The starting design is a nanobody aimed at DNA polymerase III subunit epsilon from Heliobacteriaceae.

Target: MDFVAIDFETANSYRNSACAVGITIVKNGQIEASHAWLIRPPKLYFQFTFIHGITIDDVRHQPTFGDLWPTLLPYLQGQILAAHNVSFDKSVLAATLAYYQLPPLAASWLCTVELSRKAWPDLHNHKLNTVAEYLGVNLNHHEARSDSIAAAQIVLHAGRQSKSITIQDIIAKHDLTRYLMNYPEIS

Starting nanobody: QVQLVESGGGLVQAGGSLRLSCAASGSLDDFYLIGWYRQAPGKQRELVAVITYDGILYYADSVEGRSTISSDNAKNTVYLQLSSLKPEDTAVYYCNAVPLDGVDPDEGADYWGQGTQVTVSS

Folding the sequences together gives this model.
Amino acid sequence: MDFVAIDFETANSYRNSACAVGITIVKNGQIEASHAWLIRPPKLYFQFTFIHGITIDDVRHQPTFGDLWPTLLPYLQGQILAAHNVSFDKSVLAATLAYYQLPPLAASWLCTVELSRKAWPDLHNHKLNTVAEYLGVNLNHHEARSDSIAAAQIVLHAGRQSKSITIQDIIAKHDLTRYLMNYPEIS
Amino acid sequence: QVQLVESGGGLVQAGGSLRLSCAASGSLDDFYLIGWYRQAPGKQRELVAVITYDGILYYADSVEGRSTISSDNAKNTVYLQLSSLKPEDTAVYYCNAVPLDGVDPDEGADYWGQGTQVTVSS
């Protein structure tokens, strides 16, 4: 079971405003590594510091997403990407790549919100903090590394519970074929 | 387009309580965040309280311990309960929502209600 969980934090309501990204790399059903980077967004206009604690001063001298992409791409290329609410993280990635005139990433996406709804239907909601608490996963919420670890743990717990060996097994056993989202563009 | 309609404002004595309501025209699950800002005359608009899409609650320091934000997903409504009200809480209170899927280039902006006046008499 191999995949990469990803989480973005955004500075403002514009989708190209990524100011942090966290990834958690899973190989052979085990978390191999977790990384996080601060990002200088296109504009130093911050609406969401109260959510994630990231300020203009934290990012002023950090690389842009365009600068970071050569470091990120080797981790993501050829991988299934997991995110808690894929619509958000997929749109952030697409918008920031487009802003820096970079090609779209061809990837298959697994939504851990939708996986959680199938795996644990009796929870009162399937927000990241609710699912993490149910699974006993430590969460420093709105910290990109911690959020990406929690998303990875959701996949791993659902896999163990369903006795799945591959992501394809998880998708099949949880009836997620209609929720698997592929990037439409291929390089 | 999302429409946000505030209600529940009015005149209240210092030390009193109010509950503000914000009814959204769509599902609350479609928002990255929804909550409340306020603007007193001659001042900048400031955060009061929000609920994020992942269920975390945030409160401004000025209202922490005196306010509770909550939601009713069946009614697509967010509530702000204010207690121990002070004259400095006098302001227009605005509902604010940021969409989860902001794919339109012109839609990178948030949605705002028309506001409801809260006046706290001493």

Both chains are numbered sequentially, without an antibody scheme. The nanobody's CDR1 rests on target Phe48, Ile51 and Phe88. CDR2 covers target Phe50 and Ile51 and reaches His141 and His142, while the CDR3 backbone hydrogen-bonds to target Arg15. Nothing here is measured: every structure and every change in binding is a model's prediction.

Each mutant is compared with the reference, the best design so far. Substitutions are always in the binder.

## Positions 52 and 58

Q: Binder Thr52 and Tyr58 lie against target Ile51, and Tyr58 also meets Phe50. What does T52F+Y58W do?

A: It is predicted to bind more weakly. No reliable pose emerges, perhaps because the larger rings crowd this patch.

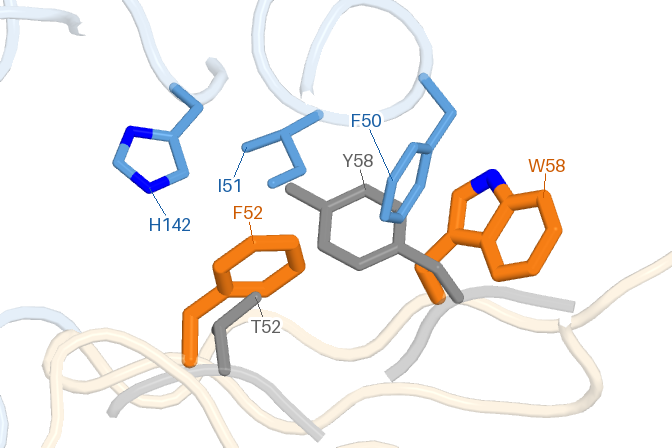
T52F+Y58W beside target Phe50, Ile51 and His142, with old side chains gray, new ones orange and target residues blue. The close-ups each come from a single predicted structure, whose polar contacts are dashed; the discussion ignores those that don't recur across predictions.

## Positions 102 and 108

Q: Binder Gly102 grazes target Arg15, and Gly108 grazes Ser13 and Tyr14. How does G102A+G108P fare?

A: It comes out ahead in the prediction and becomes the reference. Ala102 packs against target Arg15, Pro108 meets Tyr14, and binder Ala109 gains a backbone hydrogen bond with Ser13. Replacing flexible glycines probably steadies CDR3.

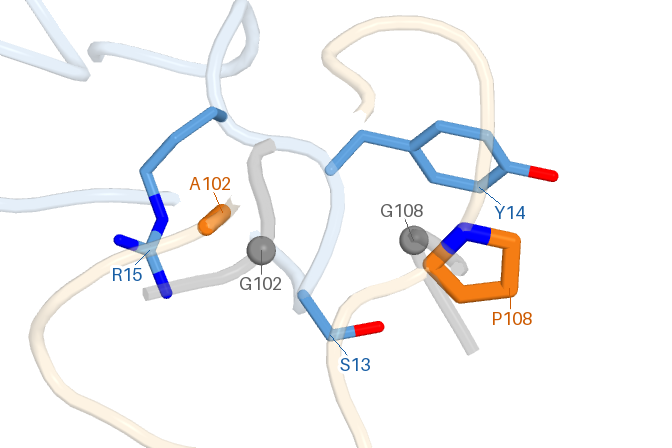
G102A+G108P beside target Ser13, Tyr14 and Arg15.

## Positions 103 and 105

Q: Binder Val103 has no lasting contact, and Pro105 touches target Ala95. What about V103Y+P105F?

A: Predicted binding is tighter, so both carry forward. Tyr103 still finds no steady partner, but Phe105 covers target Ala94 and Ala95. Small helix side chains plausibly leave room for a flat ring.

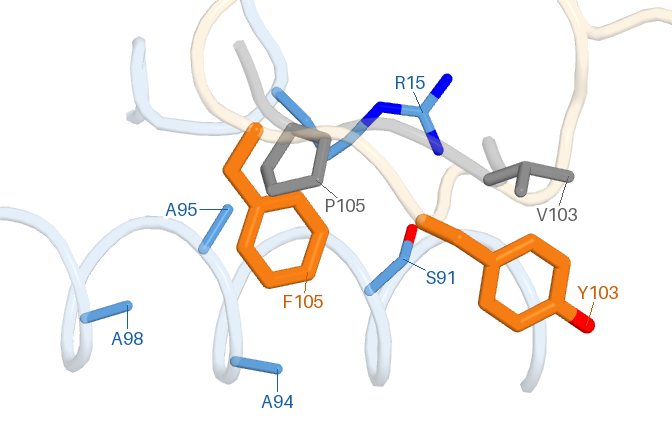
V103Y+P105F near target Ser91, Ala94 and Ala95.

## Positions 107 and 108

Q: Binder Glu107 brushes target Tyr14, and Pro108 rests on it. What follows from E107Y+P108G?

A: The mutant falls far behind in the prediction, with no dependable pose. Restoring glycine may loosen the loop, though the tyrosine could also contribute.

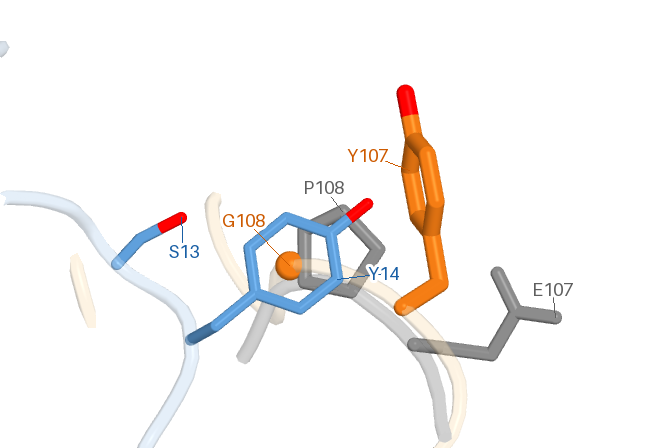
E107Y+P108G beside target Ser13 and Tyr14.

## Positions 54 and 107

Q: Binder Asp54 hydrogen-bonds to target His141 and His142, while Glu107 skims Tyr14. How does D54T+E107K compare?

A: It is predicted to bind more tightly and is the new reference. Thr54 keeps the bond to target His142, packs against Leu128 and bonds to Asn129 through its backbone. Lys107 remains peripheral, so the compact threonine is the likelier contributor.

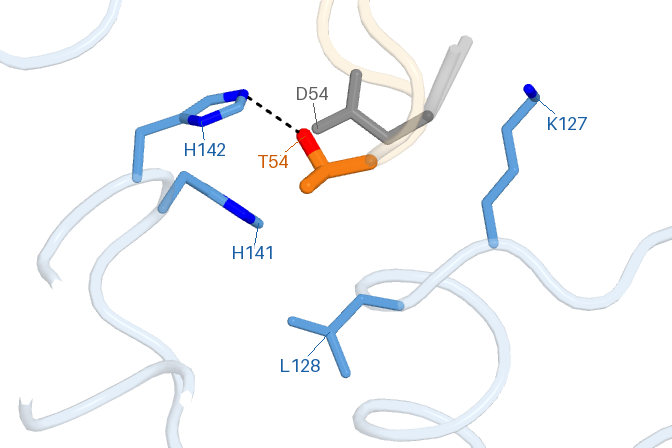
D54T beside target Leu128, His141 and His142.

## Positions 29 and 110

Q: Binder Asp29 forms a salt bridge with target Arg117, and Asp110 hydrogen-bonds to Ser13. What does D29E+D110Y do?

A: Predicted binding is much weaker. Glu29 keeps the bridge, but Tyr110 only leans on target Ser13, so the missing hydrogen bond may be the cost.

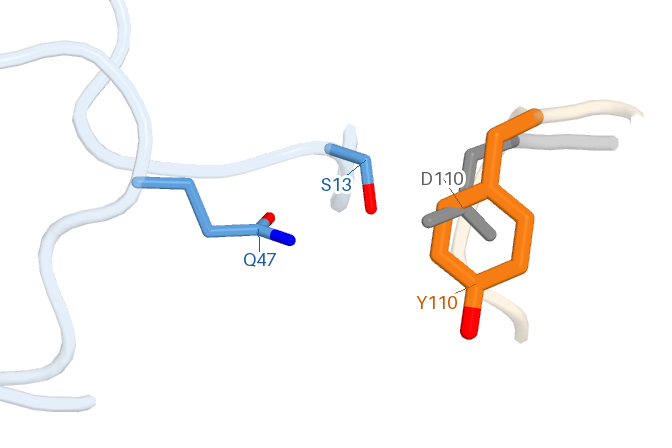
D110Y near target Ser13 and Gln47.

## Positions 103 and 108

Q: Binder Tyr103 lacks a steady partner, and Pro108 lies on target Ser13 and Tyr14. What about Y103L+P108D?

A: It lands far behind in the prediction. Leu103 is also unpartnered, while Asp108 hydrogen-bonds to target Ser13 and still meets Tyr14. The contacts do not explain the drop, but losing proline's rigidity might.

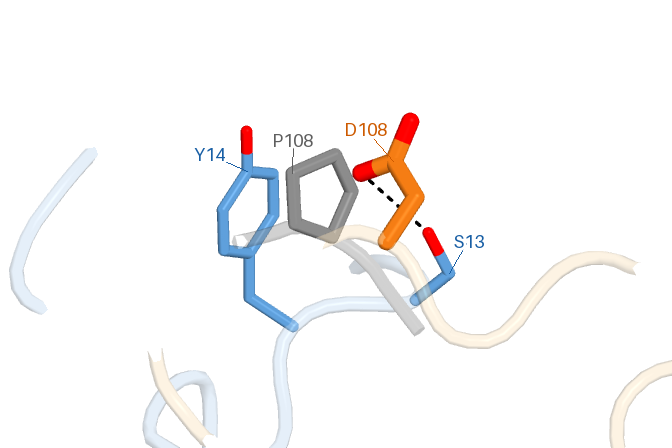
P108D beside target Ser13 and Tyr14.

## Positions 32, 54, 100 and 104

Q: Binder Tyr32 touches target Phe48 and Phe88, Thr54 bonds to Asn129 and His142, Leu100 packs against Asn85 and Phe88, and Asp104 is free. How does Y32L+T54M+L100M+D104I fare?

A: It is expected to bind more weakly. Leu32 loses target Phe48, Met100 keeps leucine's contacts, and Ile104 grazes Arg15. Met54 reaches target Leu139 and Asp147 but drops the His142 hydrogen bond, possibly a poor trade.

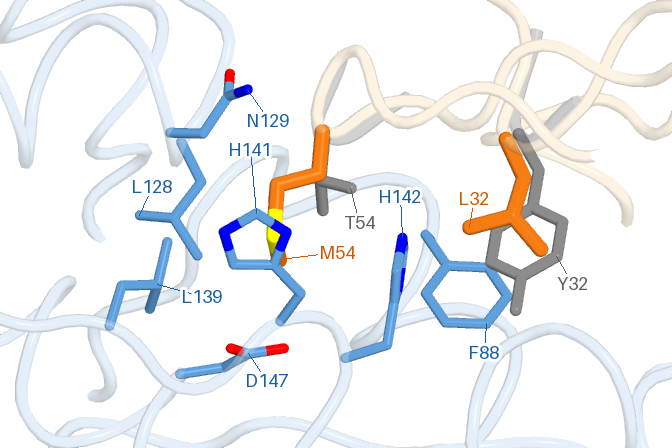
Y32L+T54M among target Phe88, Leu139, His142 and Asp147.

## Positions 32 and 103

Q: Binder Tyr32 spans target Phe48 and Phe88, and Tyr103 has no firm contact. What follows from Y32V+Y103W?

A: Predicted binding is about the same, and the reference stays. Trp103 reaches target Lys90, Ser91 and Ala94, while Val32 loses Phe48 and binder Leu100 slips off Phe88. Gains and losses may cancel.

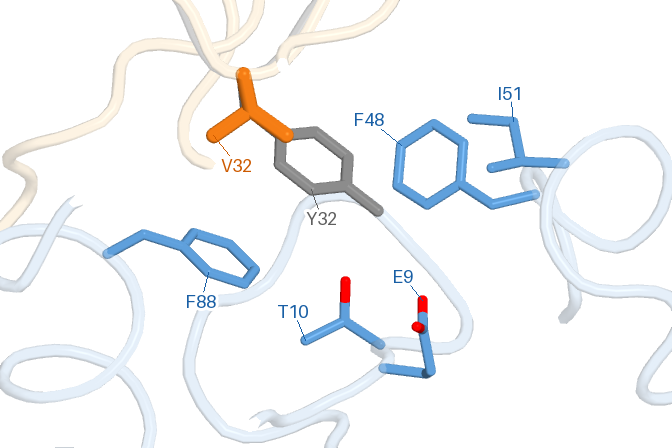
Y32V near target Phe48, Ile51 and Phe88.

## Positions 55 and 105

Q: Binder Gly55 skims target Lys127 and Asn129, and Phe105 covers Ala94 and Ala95. What does G55A+F105G do?

A: It is predicted to bind far more weakly, and no credible pose is found. Glycine leaves nothing to cover the target helix, a likely cost, though Ala55 may share the blame.

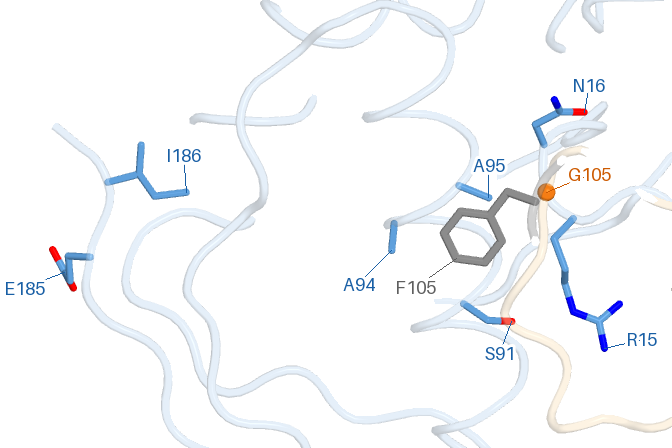
F105G near target Ser91, Ala94 and Ala95.

## Positions 33, 55, 100 and 107

Q: Binder Leu33 packs against target Phe48 and Leu100 against Phe88, while Gly55 brushes Lys127 and Lys107 brushes Tyr14. What about L33N+G55A+L100V+K107Y?

A: The prediction puts it far behind. Asn33 only grazes target Phe48, Ala55 meets Lys127, Val100 adds Ser87, and Tyr107 stays marginal. Polar asparagine probably suits the aromatic patch poorly, but no substitution is isolated.

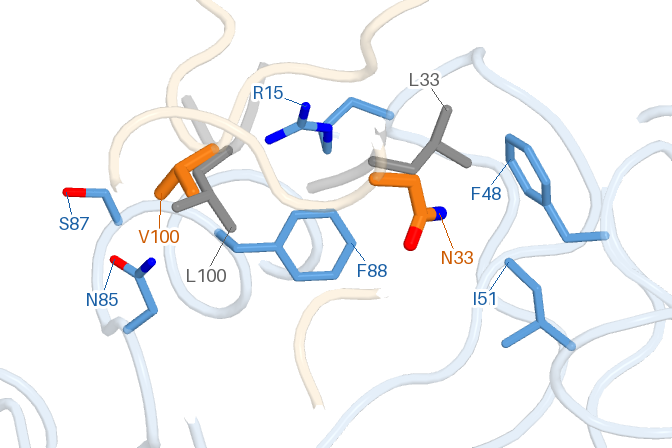
L33N+L100V near target Phe48, Ser87 and Phe88.

## Positions 53 and 100

Q: Binder Tyr53 touches target Asn85 and His142, and Leu100 bonds to Arg15 and Phe88 through its backbone. How does Y53F+L100I compare?

A: Modelled binding is weaker. Phe53 loses target His142, and Ile100, like valine, loses the backbone bond to Phe88. Branching close to the backbone may shift the loop.

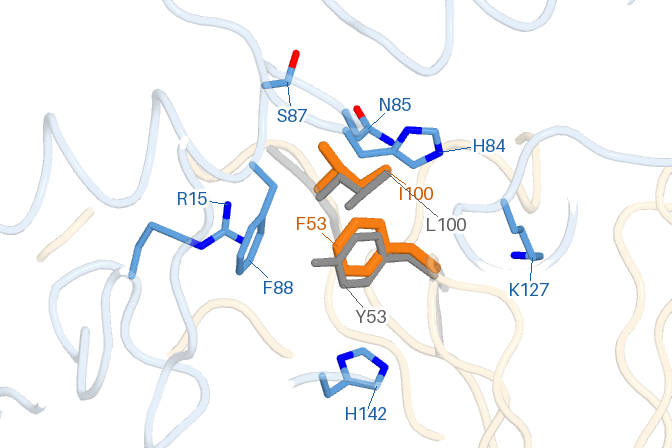
Y53F+L100I among target Asn85, Phe88 and His142.

## Positions 102 and 105

Q: Binder Ala102 rests on target Arg15, and Phe105 on Ala94 and Ala95. What follows from A102S+F105P?

A: It trails by a wide margin in the prediction. Ser102 keeps its contact, but Pro105 only skims target Tyr14, Arg15 and Ala95. Losing the ring again seems the likelier cause.

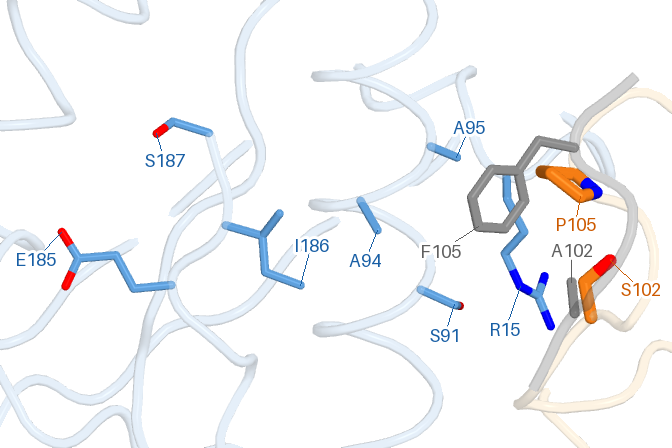
A102S+F105P near target Arg15, Ala94 and Ala95.

## Positions 98 and 99

Q: Binder Val98 grazes target Ser13, Arg15 and Phe48, and the Pro99 backbone bonds to Arg15. What does V98A+P99Y do?

A: Much weaker binding is predicted. Ala98 hardly reaches the target, and Tyr99 gains hydrogen bonds to Thr10 and Asn12. However, binder positions 99 and 100 both lose their backbone bonds to target Arg15, which likely anchor the loop.

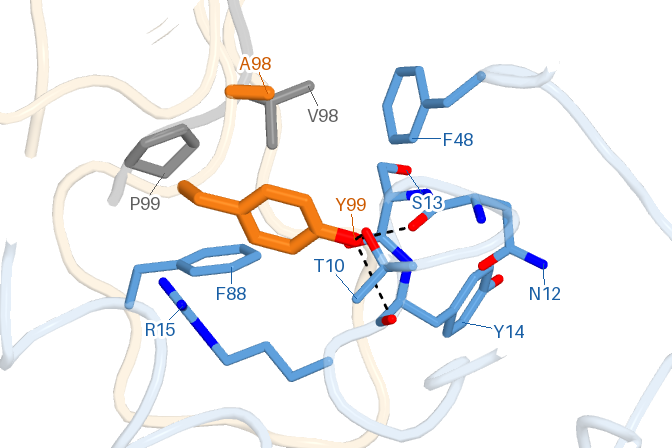
V98A+P99Y among target Thr10, Asn12 and Arg15.

## Positions 98, 101, 106 and 109

Q: Binder Val98 skims target Ser13, Asp101 touches Ser87, Asp106 brushes Tyr14, and Ala109 bonds to the Ser13 backbone. How does V98W+D101Y+D106F+A109W fare?

A: It comes out far behind in the prediction. Trp98 meets target Ser13, and Tyr101 and Phe106 add no partners. Trp109 loses contact and binder Asp110 loses its hydrogen bond, suggesting that the bulk disrupts the fit around target Ser13.

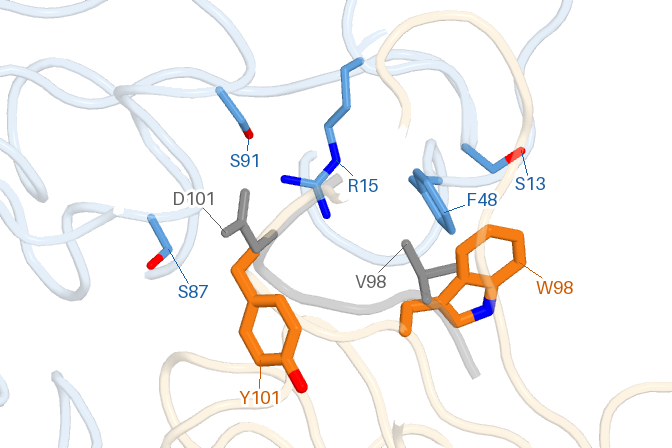
V98W+D101Y near target Ser13, Arg15 and Ser87.

## Positions 100 and 108

Q: Binder Leu100 packs against target Asn85 and Phe88, and Pro108 against Ser13 and Tyr14. What about L100P+P108G?

A: The mutant is predicted to bind much more weakly. Pro100 keeps only the backbone bond to target Arg15, and Gly108 barely reaches its neighbours. Lost packing at both sites is a plausible reason.

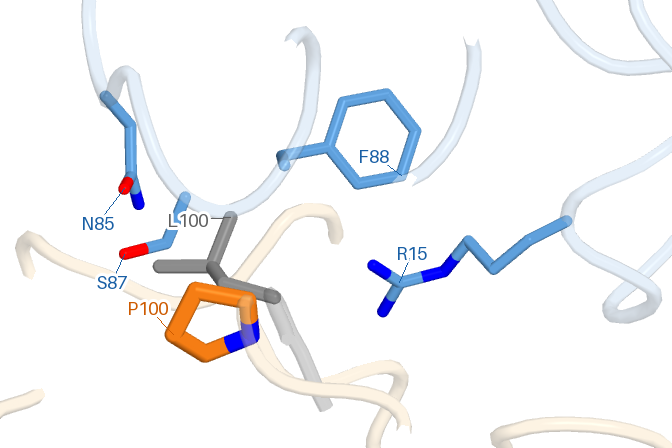
L100P near target Arg15, Asn85 and Phe88.

## Positions 53, 101, 106 and 110

Q: Binder Tyr53 touches target Asn85 and His142, Asp101 meets Ser87, Asp106 brushes Tyr14, and Asp110 bonds to Ser13. How does Y53H+D101A+D106G+D110E compare?

A: It comes out ahead in the prediction and becomes the reference. His53 keeps target Asn85, while Ala101 and Gly106 make only glancing contact. Glu110 bonds to both target Ser13 and Gln47, and binder Tyr103 and Phe105 gain Ser91 and Ala98. Glutamate's longer reach may help, though the credit cannot be divided.

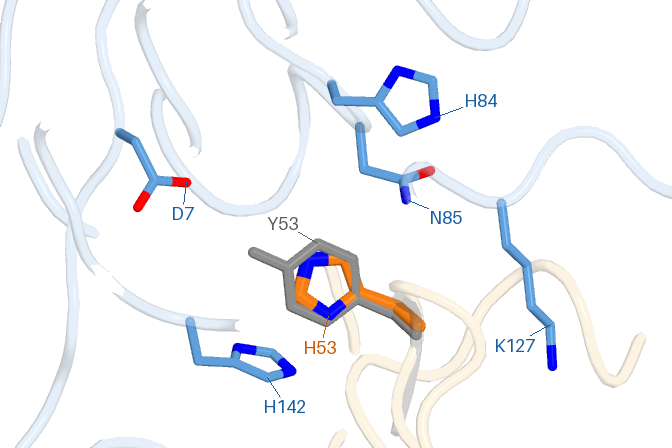
Y53H near target His84, Asn85 and His142.

## What the target wants

The best design carries Y53H+D54T+D101A+G102A+V103Y+P105F+D106G+E107K+G108P+D110E. It is predicted to bind far more tightly than the start, with a confidently modelled interface.

Final nanobody: QVQLVESGGGLVQAGGSLRLSCAASGSLDDFYLIGWYRQAPGKQRELVAVITHTGILYYADSVEGRSTISSDNAKNTVYLQLSSLKPEDTAVYYCNAVPLAAYDFGKPAEYWGQGTQVTVSS

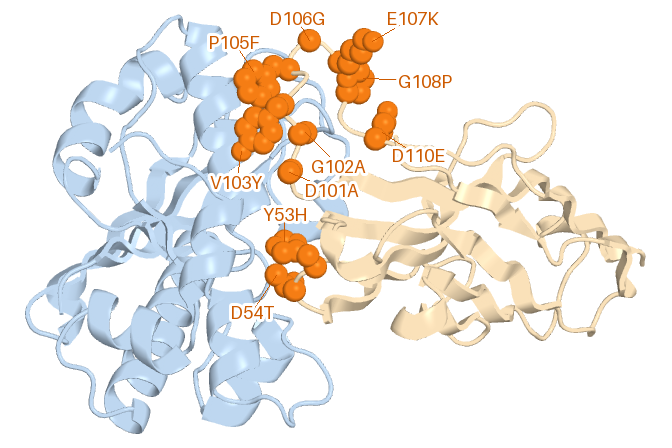
The final complex, with the target pale blue, the binder pale orange and the changed side chains as orange spheres.

Substitutions came in groups, so the lessons for single positions are inferences. The predictions favor a firm CDR3: Pro99 and Leu100 holding target Arg15 through their backbones, Leu100 against Phe88, a small Ala102 on Arg15, and Pro108 on Tyr14. They also favor an aromatic ring at binder 105 over the target's helical alanines, and an acid at binder 110 that can hydrogen-bond to target Ser13 and Gln47.

Elsewhere, the preferred design keeps hydrophobic Leu33, Leu47, Val50 and Tyr58 on the target's Phe48, Phe50 and Ile51 patch, and Asp29 paired with target Arg117. A compact, polar threonine at binder 54 suits target Asn129 and His142.

The predictions argue against larger rings at binder 52 and 58 together, bulky aromatics at 98, 99 and 109, and replacing Leu100, Phe105 or Pro108. Extra contacts seem to offer little when they cost the hydrogen bonds that hold the loops in place.